Stepwise Mutation of an Antibody Fv against a Bacterial DUF4397 Domain-Containing Protein

The target is a DUF4397 domain-containing protein from Bacteria, and the sequence considered here may represent only one domain of it. The name marks a domain of unknown function.

Target sequence: MTITQIKVTKADNELFLIASTARGSSELLHYKSGGNKPVDVTIYPSVILAPGTYSLTMVGVNWGGPSAYEVIVTEDDTDTPYSGGSSSGSVGVDWTQTISINI

The site discussed in this section lies mostly on β-strands, with a smaller contribution from loops. The strand residues are Gln5, Lys7, Thr9, Lys10, Ala68, Tyr69, Glu70, Ile72, Thr74 and the run from Thr78 to Gly84; the loop residues are Pro38, Val39, Asp40 and Asp77. The surface is therefore mixed. It offers acidic groups, two lysines, several small hydroxyl-bearing side chains and a few hydrophobic or aromatic patches.

The binder is an antibody Fv, with a heavy-chain variable domain (HC) and a light-chain variable domain (LC). Binder residues always carry the label HC or LC, and are numbered sequentially along each chain rather than by an antibody scheme.

Starting binder: VH: EVQLVESGGGLVQPGGSLRLSCAASGFTVSDYYMHWVRKAPGKGLEWVARIYNYIDLIRYADSVKGRFTISADTSKNTAYLQMNSLRAEDTAVYYCSRKETFGNGGIDYWGQGTLVTVSS VL: DIQMTQSPSSLSASVGDRVTITCRASQDVNNYLAWYQEKPGKAPKLLIYSASTLQSGVPSRFSGSRSGTDFTLTISSLQPEDFATYYCQQSFKTPYTFGQGTKVEIK

Here is the predicted structure of the unmutated complex.
């Protein structure tokens, strides 16, 4: 299950993507958006990360009101979506998702 | 009111081509995940293709890769399925459908379908 | 590809019966599972999404549940209008595969 790209399509309001091993963490993305417009961000993890197994943590941060987060992880031609958010919410982290990925 | 209206179905010989259209109203097609799903006679539902036109995110079922092309035209608020090199097994009712989110939601709006018949 | 194995392929039940339809995924699909109702001559209708969330406007006699890769649609008290074919679909990984369908017939 080797990941070829990660796309972000929603980040209302903030999204962190963090890759971790037992030796430490690397920030792959910190994105901020003040609105509900679609997001077009693509990350190619092999450009940033050495080959290996990582824990990918997704953190959604809300500034109040409705929130929405969407991350699409692609393995070859297979897309796997991870979505979160709420119709109403408080300020702070309101979504976390952690998955195992191979680079 | 959200509505999806398919057109362009018909009878075609094997190896022929058709273009299906899905005219949308009540929403902008490029803001949503548009899907084509088909139902062959005596068979179940089969997912065919998806487009999220805002970022050109397109995927196909293996059975149609290289033969079918999904697209959308924002100026006409219409999604399309160009079907080339048609085969008898492509005979089905084709549904245009909409999904608000990529992830764990469902397909909440469907058209009434358009029949494609591929036979000699 | 993720295969969705749906059972039974058909069943007959009386009005008021509790009906259970199952769907098994060949690999993990998280809660990215939806149930659809199809009646002859009509487009499919979404009943359940995210494995267990009832779609707006769908009667509360419909419910969904998950245990690992096994998913269940339950109709707690079957009504005459529930005569239809039911499909599960996973939306976790492309291609987004459907189960083969379950035809529910009213005795």
């Amino acid at each position: 299950m080797t990941i070829t790209q990660i796309k972000v399509t929603k980040a209302d309001n903030e999204l962190f993507l963090i890759a971790s091993t037992a030796r430490g963490s690397s920030e792959l993305l910190h994105y901020k958006s003040g609105g509900n417009k679609p997001v077009d961000v693509t990350i190619y993890p092999s450009v940033i990360l050495a080959p290996g197994t990582y824990s990918l943590t997704m953190v959604g941060v809300n500034w109040g009101g409705p929130s929405a987060y969407e991350v699409i992880v692609t393995e070859d031609d297979t897309d796997t979506p991870y979505s979160g958010g709420s119709s109403s919410g408080s300020v702070g982290v309101d979504w976390t998702q952690t998955i195992s990925i191979n680079i | 009111e959200v509505q999806l209206v398919e057109s362009g179905g018909g009878l075609v010989q094997p190896g022929g081509s058709l273009r299906l259209s899905c005219a949308a109203s009540g929403f902008t097609v490029s803001d949503y995940y548009m899907h084509w799903v088909r139902k062959a006679p005596g068979k179940g539902l089969e997912w065919v293709a998806r487009i999220y036109n805002y970022i050109d995110l397109i995927r196909y079922a293996d059975s149609v890769k290289g033969r079918f092309t999904i697209s959308a035209d924002t100026s006409k608020n219409t999604a399309y399925l160009q079907m080339n090199s048609l085969r008898a097994e492509d005979t089905a009712v084709y549904y245009c459908s909409r999904k608000e989110t990529f992830g764990n939601g469902g397909i909440d709006y469907w058209g009434q379908g358009t029949l494609v018949t591929v036979s000699s | 590809d993720i295969q969705m194995t749906q059972s039974p392929s058909s069943l007959s039940a009386s009005v008021g019966d509790r009906v259970t339809i199952t769907c098994r995924a060949s690999q993990d699909v998280n809660n990215y599972l939806a149930w659809y109702q199809e009646k002859p001559g009509k487009a499919p209708k979404l009943l359940i999404y995210s494995a267990s969330t009832l779609q707006s406007g769908v009667p509360s006699r419909f419910s969904g549940s998950r245990s690992g890769t096994d998913f269940t649609l339950t109709i707690s008290s079957l009504q005459p209008e529930d005569f239809a074919t039911y499909y599960c679909q996973q939306s976790f990984k492309t291609p987004y595969t459907f189960g083969q369908g379950t035809k529910v017939e009213i005795k």

All structures are computed, and each verdict on binding comes from modelled complexes and the scores of their interfaces, not from measurement. Each round applies one or more mutations to the current lead, which is the best-ranked design so far. The starting binder is the first lead, and the model does not place it reliably on the target, so its contacts are unknown.

Round 1 introduces HC Arg59→Asn in CDR-H2. The variant ranks worse, and the starting binder remains the current lead. Neither version has a dependable modelled position, so no contact can be cited as lost or gained. Arginine is long and positively charged, whereas asparagine is shorter and neutral; on a surface with several acidic residues, the missing charge may contribute to the poorer ranking.

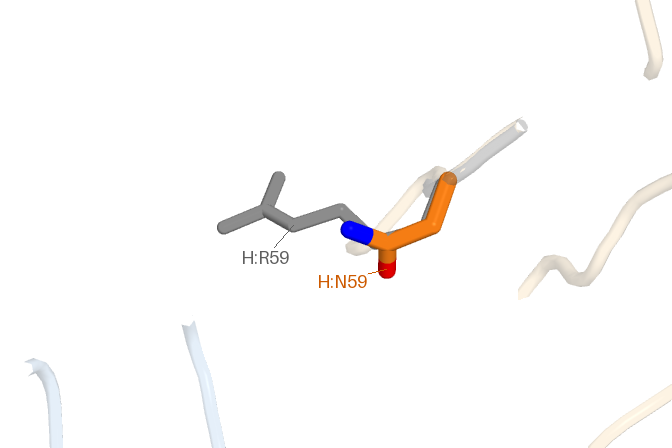
Close-up of HC Arg59→Asn, with the old side chain in gray and the new one in orange, the old binder laid onto the new pose; target residues are blue in these views, but none is close enough to be drawn here. In every panel, a dashed line is a polar contact in that particular model; the text goes by what most predictions agree on, which may be fewer bonds.

Round 2 turns to CDR-H1 with HC Tyr33→Phe. By the score the variant is inferior, and the mutation is not kept. The aromatic ring is preserved and only the hydroxyl disappears, so the result suggests that the polar group at this position is useful. What it does at the interface cannot be read from the models, because neither the old nor the new binder is placed with confidence.

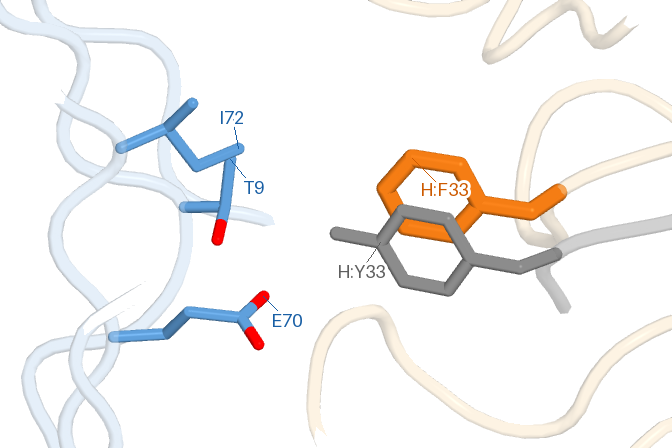
Close-up of HC Tyr33→Phe, with target residues Thr9, Glu70 and Ile72 drawn.

Round 3 places a large side chain in CDR-H3 through HC Gly103→Arg. The variant is predicted to bind more weakly than the current lead, which stays unchanged. Glycine has no side chain, while arginine brings both bulk and a positive charge, and the loop may not accommodate that addition. This remains an inference from size and charge, since the contacts of both versions are unresolved.

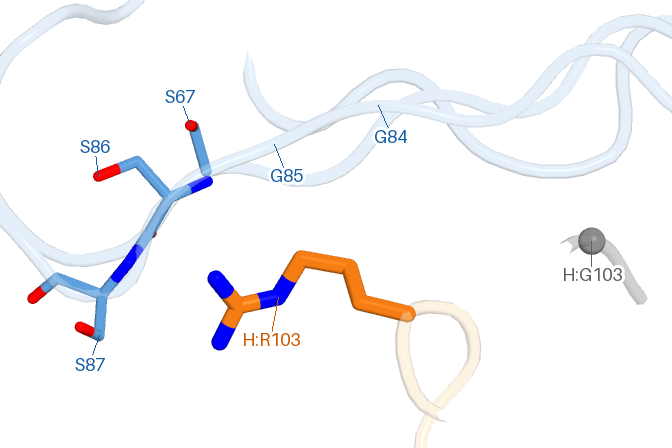
Close-up of HC Gly103→Arg, the old binder laid onto the new pose, with target residues Ser67, Gly84, Gly85, Ser86 and Ser87 drawn.

Round 4 combines HC Tyr52→Ile and HC Ile55→Phe, both in CDR-H2, with LC Thr94→Pro in CDR-L3. Together they rank worse, and none is carried forward. The set removes an aromatic side chain at one heavy-chain position, adds one at another, and replaces a small polar residue in the light chain. The models give no reliable contacts before or after, and the combined result cannot say which mutation is responsible.

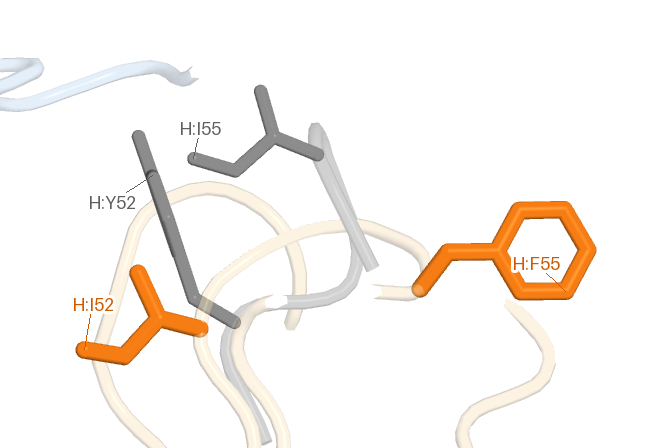
Close-up of HC Ile55→Phe and HC Tyr52→Ile, the old binder laid onto the new pose; no target residue is close enough to be drawn.

Round 5 tests LC Phe92→Leu in CDR-L3. The score places the variant below the current lead, so phenylalanine is retained. Both side chains are hydrophobic, but leucine lacks the aromatic ring, and losing that flat surface is a plausible reason for the decline. The contacts themselves neither support nor oppose this reading, as both binders lack a settled position on the target.

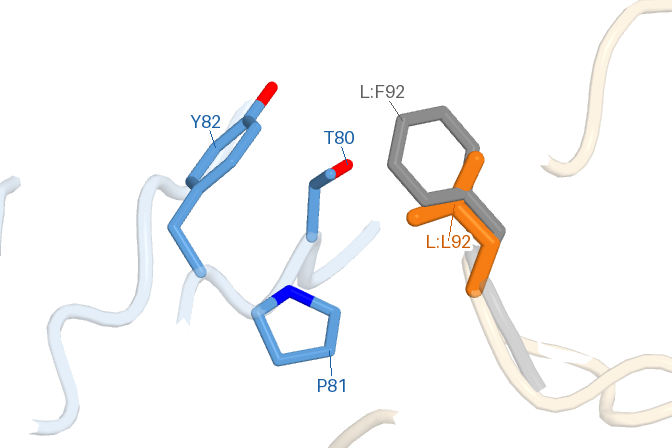
Close-up of LC Phe92→Leu, with target residues Thr80, Pro81 and Tyr82 drawn.

Round 6 returns to CDR-H2 with HC Tyr52→Arg, this time as a single mutation. The modelled interaction gets weaker, and Tyr52 stays in the current lead. Arginine can span a similar distance but is charged and has no aromatic ring. The loss of the ring may matter here, and it is a feature shared with the isoleucine variant of Round 4, though that earlier result came from a combination. No trustworthy contacts are available for comparison.

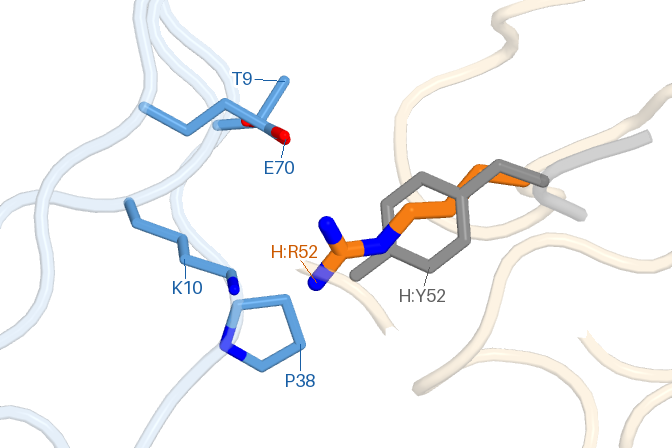
Close-up of HC Tyr52→Arg, with target residues Thr9, Lys10, Pro38 and Glu70 drawn.

Round 7 examines LC Thr94→His in CDR-L3. This variant also ranks worse, leaving the lead as it was. Histidine is larger than threonine and replaces its small hydroxyl-bearing side chain with an aromatic ring. Loss of the hydroxyl is one possible cause, but the models cannot show whether threonine was using it, because the old and new placements are both uncertain.

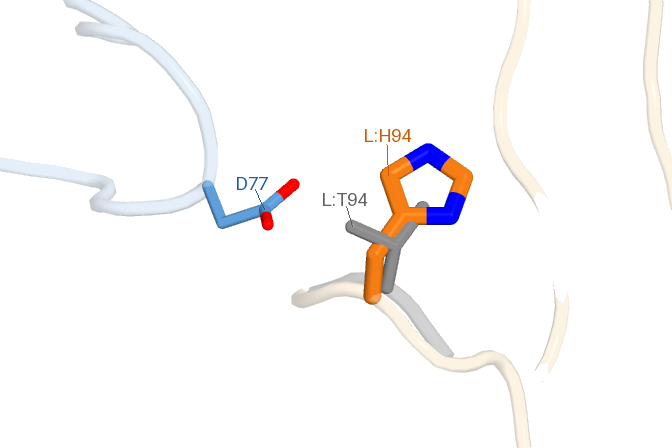
Close-up of LC Thr94→His, the old binder laid onto the new pose, with target residue Asp77 drawn.

Round 8 brings together HC Ile55→Leu and HC Arg59→Tyr in CDR-H2 and LC Tyr32→Asn in CDR-L1. The combination is inferior by the score, and the current lead is unchanged. Arginine's charge is lost at HC position 59, as in Round 1, while LC position 32 loses its aromatic ring. Either change could contribute, but the three mutations are not separated, and no reliable contacts exist to apportion the effect.

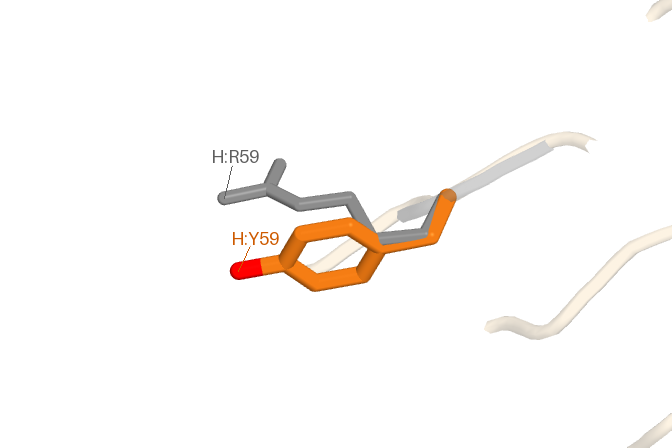
Close-up of HC Arg59→Tyr, the old binder laid onto the new pose; no target residue is close enough to be drawn.

Round 9 isolates LC Thr94→Pro, one of the mutations combined in Round 4. On its own it is predicted to bind more weakly than the current lead and is set aside. Proline, like histidine, has no hydroxyl group, so the result is compatible with a need for that group. It also shows that proline is unfavorable here without help from the other Round 4 mutations, although the interface remains unresolved.

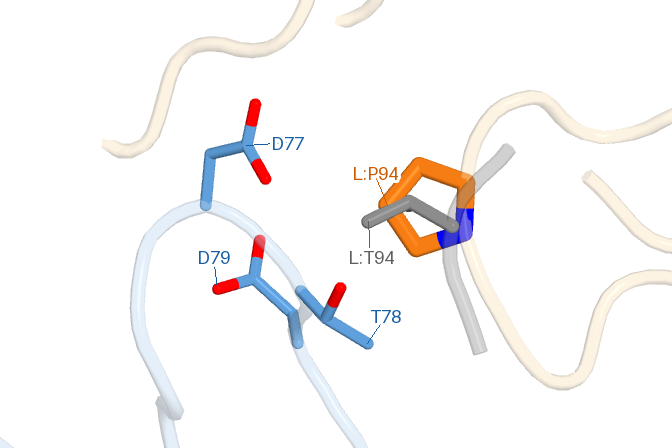
Close-up of LC Thr94→Pro, with target residues Asp77, Thr78 and Asp79 drawn.

Round 10 makes a closer substitution at the same position, LC Thr94→Val. The variant ranks worse, and threonine remains. Valine nearly matches threonine in size and shape but carries a methyl group where threonine has its hydroxyl. Of the replacements tried at this position, it therefore points most directly to the hydroxyl as the useful feature. That is still an inference, since no dependable contact is modelled for either residue.

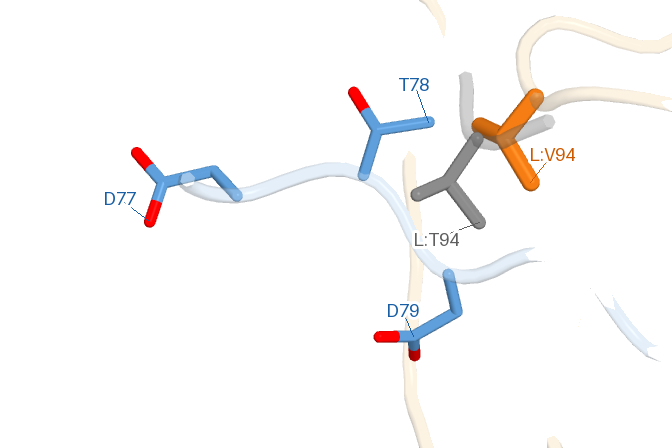
Close-up of LC Thr94→Val, with target residues Asp77, Thr78 and Asp79 drawn.

Round 11 puts a charged residue into the middle of CDR-H2 with HC Ile55→Arg. By the score, the result is inferior to the current lead, and isoleucine is kept. The mutation exchanges a compact hydrophobic side chain for a longer, positively charged one, which may be poorly suited to this position. With both placements uncertain, the partner residues on the target cannot be named.

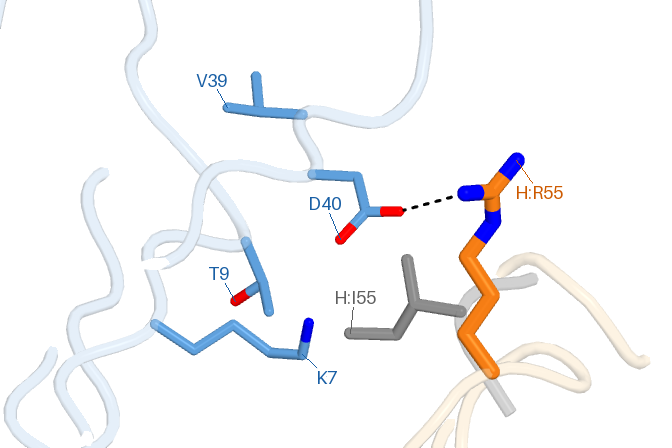
Close-up of HC Ile55→Arg, with target residues Lys7, Thr9, Val39 and Asp40 drawn.

Round 12 makes a conservative change nearby, HC Leu57→Val. The modelled interaction nevertheless becomes weaker, and the lead retains leucine. Valine is hydrophobic too, but smaller, so it may fill less space at this point in CDR-H2. The structures do not test that explanation, as neither version settles into a credible position.

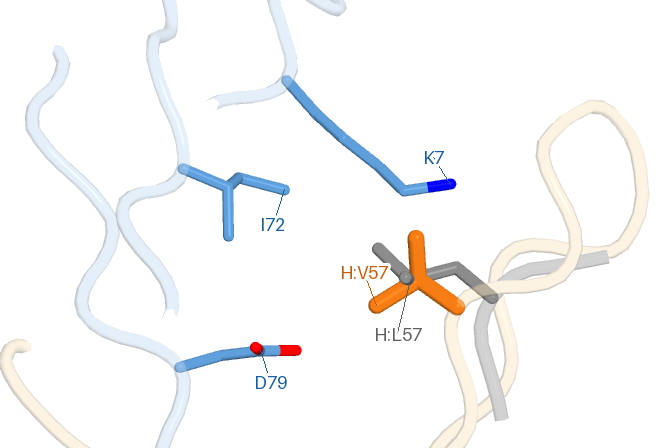
Close-up of HC Leu57→Val, with target residues Lys7, Ile72 and Asp79 drawn.

Round 13 revisits the middle of CDR-H2 with HC Ile55→Val. The variant ranks better and becomes the current lead. No contacts can be assigned to the old isoleucine, but the new valine is modelled against the target's Lys7, Thr9 and Asp40. Valine keeps the hydrophobic character while being slightly smaller, which may suit this position better. The missing earlier placement prevents a direct comparison of contacts.

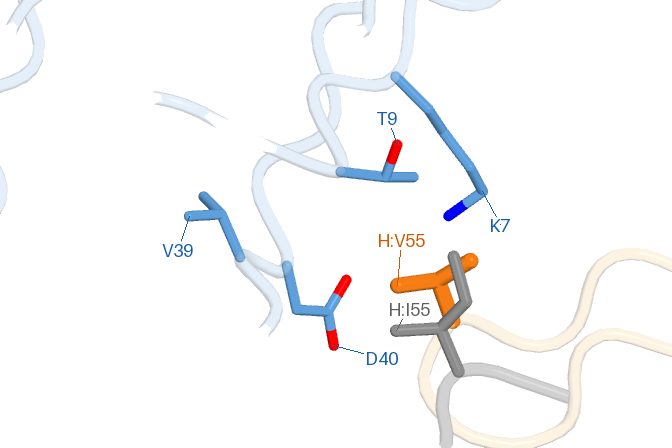
Close-up of HC Ile55→Val, with target residues Lys7, Thr9, Val39 and Asp40 drawn.

Round 14 adds HC Lys99→Gln and HC Gly105→Lys in CDR-H3, together with LC Phe92→Tyr in CDR-L3. The combination is far superior by the score, and all three join HC Val55 in the new lead. Neither heavy-chain position holds a lasting target contact before or after mutation. LC Phe92 sits against Thr80, whereas Tyr92 touches both Thr80 and Pro81. Elsewhere, HC Arg59 gains a hydrogen bond to Thr74, and the backbone of LC Thr94 gains one to Thr78. In exchange, HC Tyr33 loses its hydrogen bond to Glu70, and LC Tyr32 loses those to the backbones of Pro81 and Ser83. This mixed exchange does not fully explain so large a gain, nor can the credit be divided among the mutations.

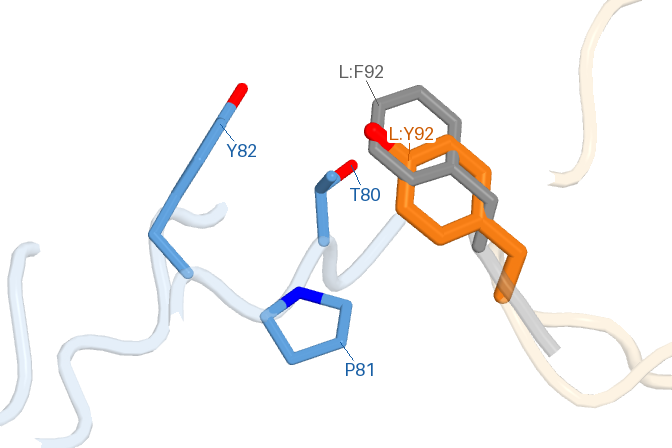
Close-up of LC Phe92→Tyr, with target residues Thr80, Pro81 and Tyr82 drawn.

Round 15 tests LC Tyr32→Lys in CDR-L1. The variant ranks far worse, so tyrosine stays. In the current lead, LC Tyr32 lies against the target's Pro81; with lysine, the model no longer offers a reliable placement. Lysine supplies a flexible charged chain instead of an aromatic ring, and the loss of ring contact with proline is a reasonable explanation.

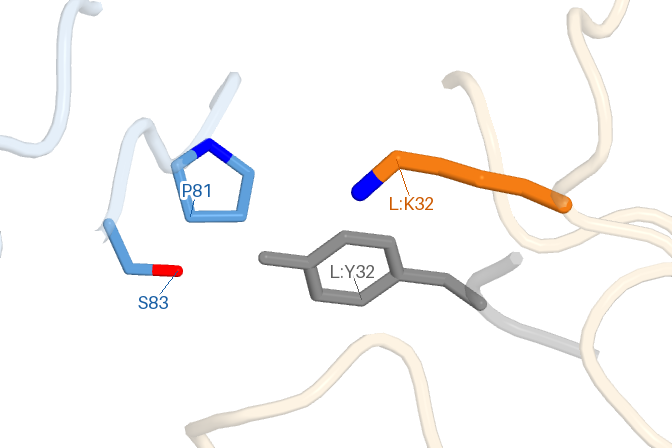
Close-up of LC Tyr32→Lys, with target residues Pro81 and Ser83 drawn.

Round 16 joins HC Phe102→Leu and HC Gly103→Arg in CDR-H3 with LC Lys93→Asn in CDR-L3. The set is predicted to bind much more weakly, and the lead is left intact. Before mutation, HC Phe102 contacts Lys10, Ala68, Glu70 and Ser83, while the backbone of HC Gly103 hydrogen-bonds to Glu70. LC Lys93 lies along Thr78 and hydrogen-bonds to Thr80. The new binder has no dependable position, so none of these contacts can be confirmed as surviving. The mutations disturb several contact points together, and their separate effects remain unknown.

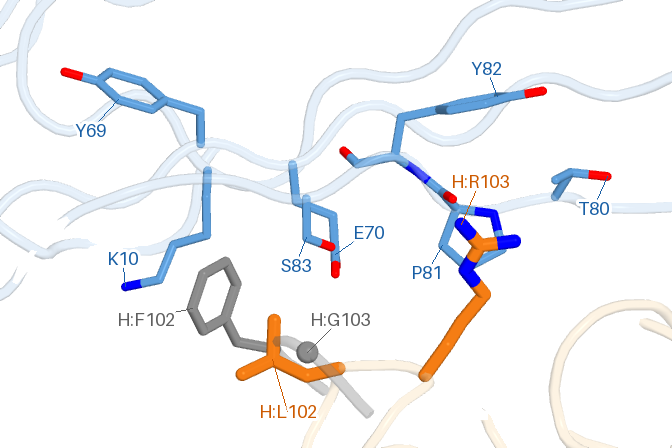
Close-up of HC Phe102→Leu and HC Gly103→Arg, the variant laid onto the earlier design's pose, with target residues Lys10, Tyr69, Glu70, Thr80, Pro81, Tyr82 and Ser83 drawn.

Round 17 examines HC Phe102→Ser alone. It falls far below the current lead in the ranking, and phenylalanine is retained. The broad contact with Lys10, Ala68, Glu70 and Ser83 gives way to a hydrogen bond from Ser102 to Lys10. HC Tyr33 regains a hydrogen bond to Glu70, and the backbones of HC Thr101 and HC Gly103 form new ones to Lys10 and Ser83, respectively. Meanwhile, LC Tyr92 leaves Pro81, and the backbone of LC Thr94 loses its hydrogen bond to Thr78. The added polar contacts apparently do not compensate for replacing a large aromatic residue with a small polar one.

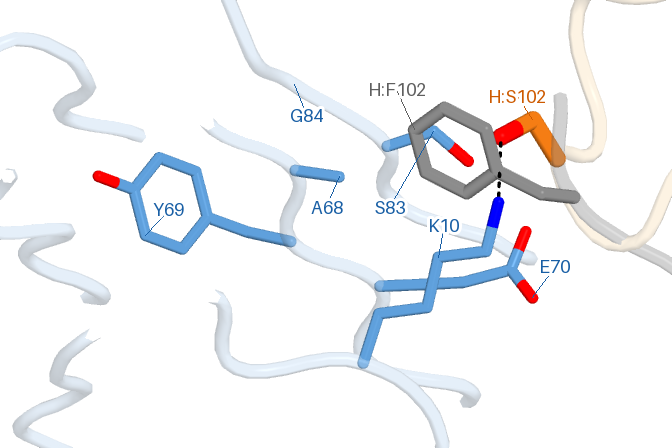
Close-up of HC Phe102→Ser, with target residues Lys10, Ala68, Tyr69, Glu70, Ser83 and Gly84 drawn.

Round 18 applies LC Tyr92→Phe to the current lead. The modelled interaction gets much weaker, and tyrosine is kept. Phenylalanine still meets Thr80, but contact with Pro81 is replaced by contact with Tyr82. HC Tyr33 regains its hydrogen bond to Glu70, and LC Tyr32 regains one to the backbone of Pro81, while HC Phe102 no longer touches Glu70. Since only the hydroxyl is removed, that group appears valuable in this setting. The models show no hydrogen bond from LC Tyr92, however, so its exact contribution is unexplained.

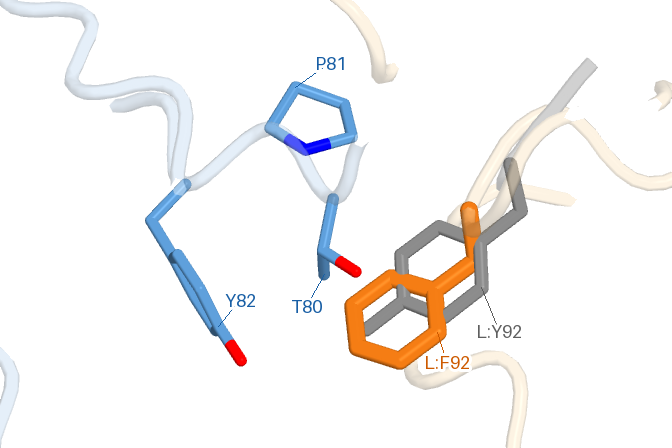
Close-up of LC Tyr92→Phe, with target residues Thr80, Pro81 and Tyr82 drawn.

The best-ranked design is therefore the lead established in Round 14. It carries HC Ile55→Val, HC Lys99→Gln, HC Gly105→Lys and LC Phe92→Tyr, and it ranks far better than the starting binder. Confidence in its predicted interface is moderate.

Final binder: VH: EVQLVESGGGLVQPGGSLRLSCAASGFTVSDYYMHWVRKAPGKGLEWVARIYNYVDLIRYADSVKGRFTISADTSKNTAYLQMNSLRAEDTAVYYCSRQETFGNKGIDYWGQGTLVTVSS VL: DIQMTQSPSSLSASVGDRVTITCRASQDVNNYLAWYQEKPGKAPKLLIYSASTLQSGVPSRFSGSRSGTDFTLTISSLQPEDFATYYCQQSYKTPYTFGQGTKVEIK

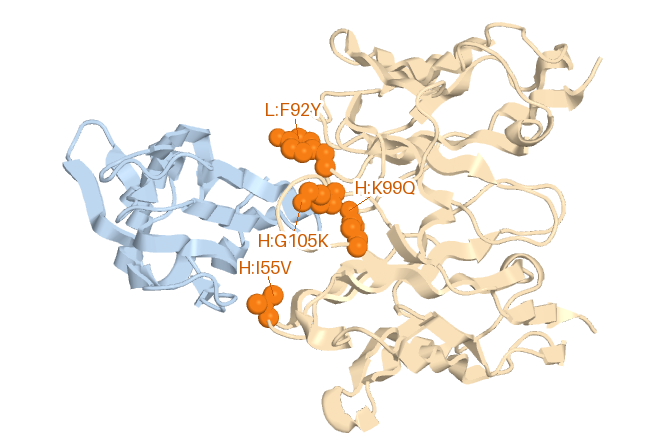
The whole final complex, with the target in pale blue, the binder in pale orange, and the side chains that differ from the start shown as orange spheres.

What the Predictions Favor at This Site

The predictions favor a CDR-H2 that combines positive charge with compact hydrophobic and aromatic side chains. HC Arg59 is modelled in a salt bridge with Asp79 and hydrogen-bonded to Thr74 and the backbone of Asp77. Its replacement by asparagine ranks worse, as does a combination containing tyrosine, so a long, positively charged residue is the safer choice. HC Arg50 and the framework residue HC Lys65 also form modelled salt bridges, with Asp79 and Asp77 respectively, but neither is tested by mutation.

At HC position 55, a small hydrophobic residue is favored: valine improves on isoleucine, arginine is poorer, and leucine and phenylalanine appear only in unsuccessful combinations. HC Leu57, against Lys7 and Ile72, is preferred to the smaller valine. HC Tyr52 rests on Thr9, and the results favor keeping its aromatic ring, although only the arginine replacement is tested alone. HC Tyr54 contacts Pro38 and Asp40 but is never varied.

In CDR-H3, the predictions favor a large aromatic residue at HC position 102, where serine is strongly disfavored. HC Gly103 is best left without a bulky charged side chain. HC Tyr33 in CDR-H1 is preferred to phenylalanine in the starting binder, yet its hydrogen bond to Glu70 is absent from the final model and returns in two poorer variants, so that bond alone is not a useful guide.

On the light chain, aromatic residues at positions 32 and 92 suit the surface around Thr80 and Pro81. Lysine is strongly disfavored at position 32, and at position 92 tyrosine is clearly preferred to phenylalanine in the final setting. LC Thr94 should keep its small hydroxyl-bearing side chain, which is modelled hydrogen-bonding to the backbones of Asp77 and Asp79; histidine, proline and valine all rank worse. LC Lys93 makes plausible contacts with Thr78 and Thr80, but its replacement is tested only in combination. The separate value of HC Gln99 and HC Lys105 is likewise unresolved. Many of these comparisons begin from a binder without a reliable modelled position, so they are best treated as working preferences until binding is measured.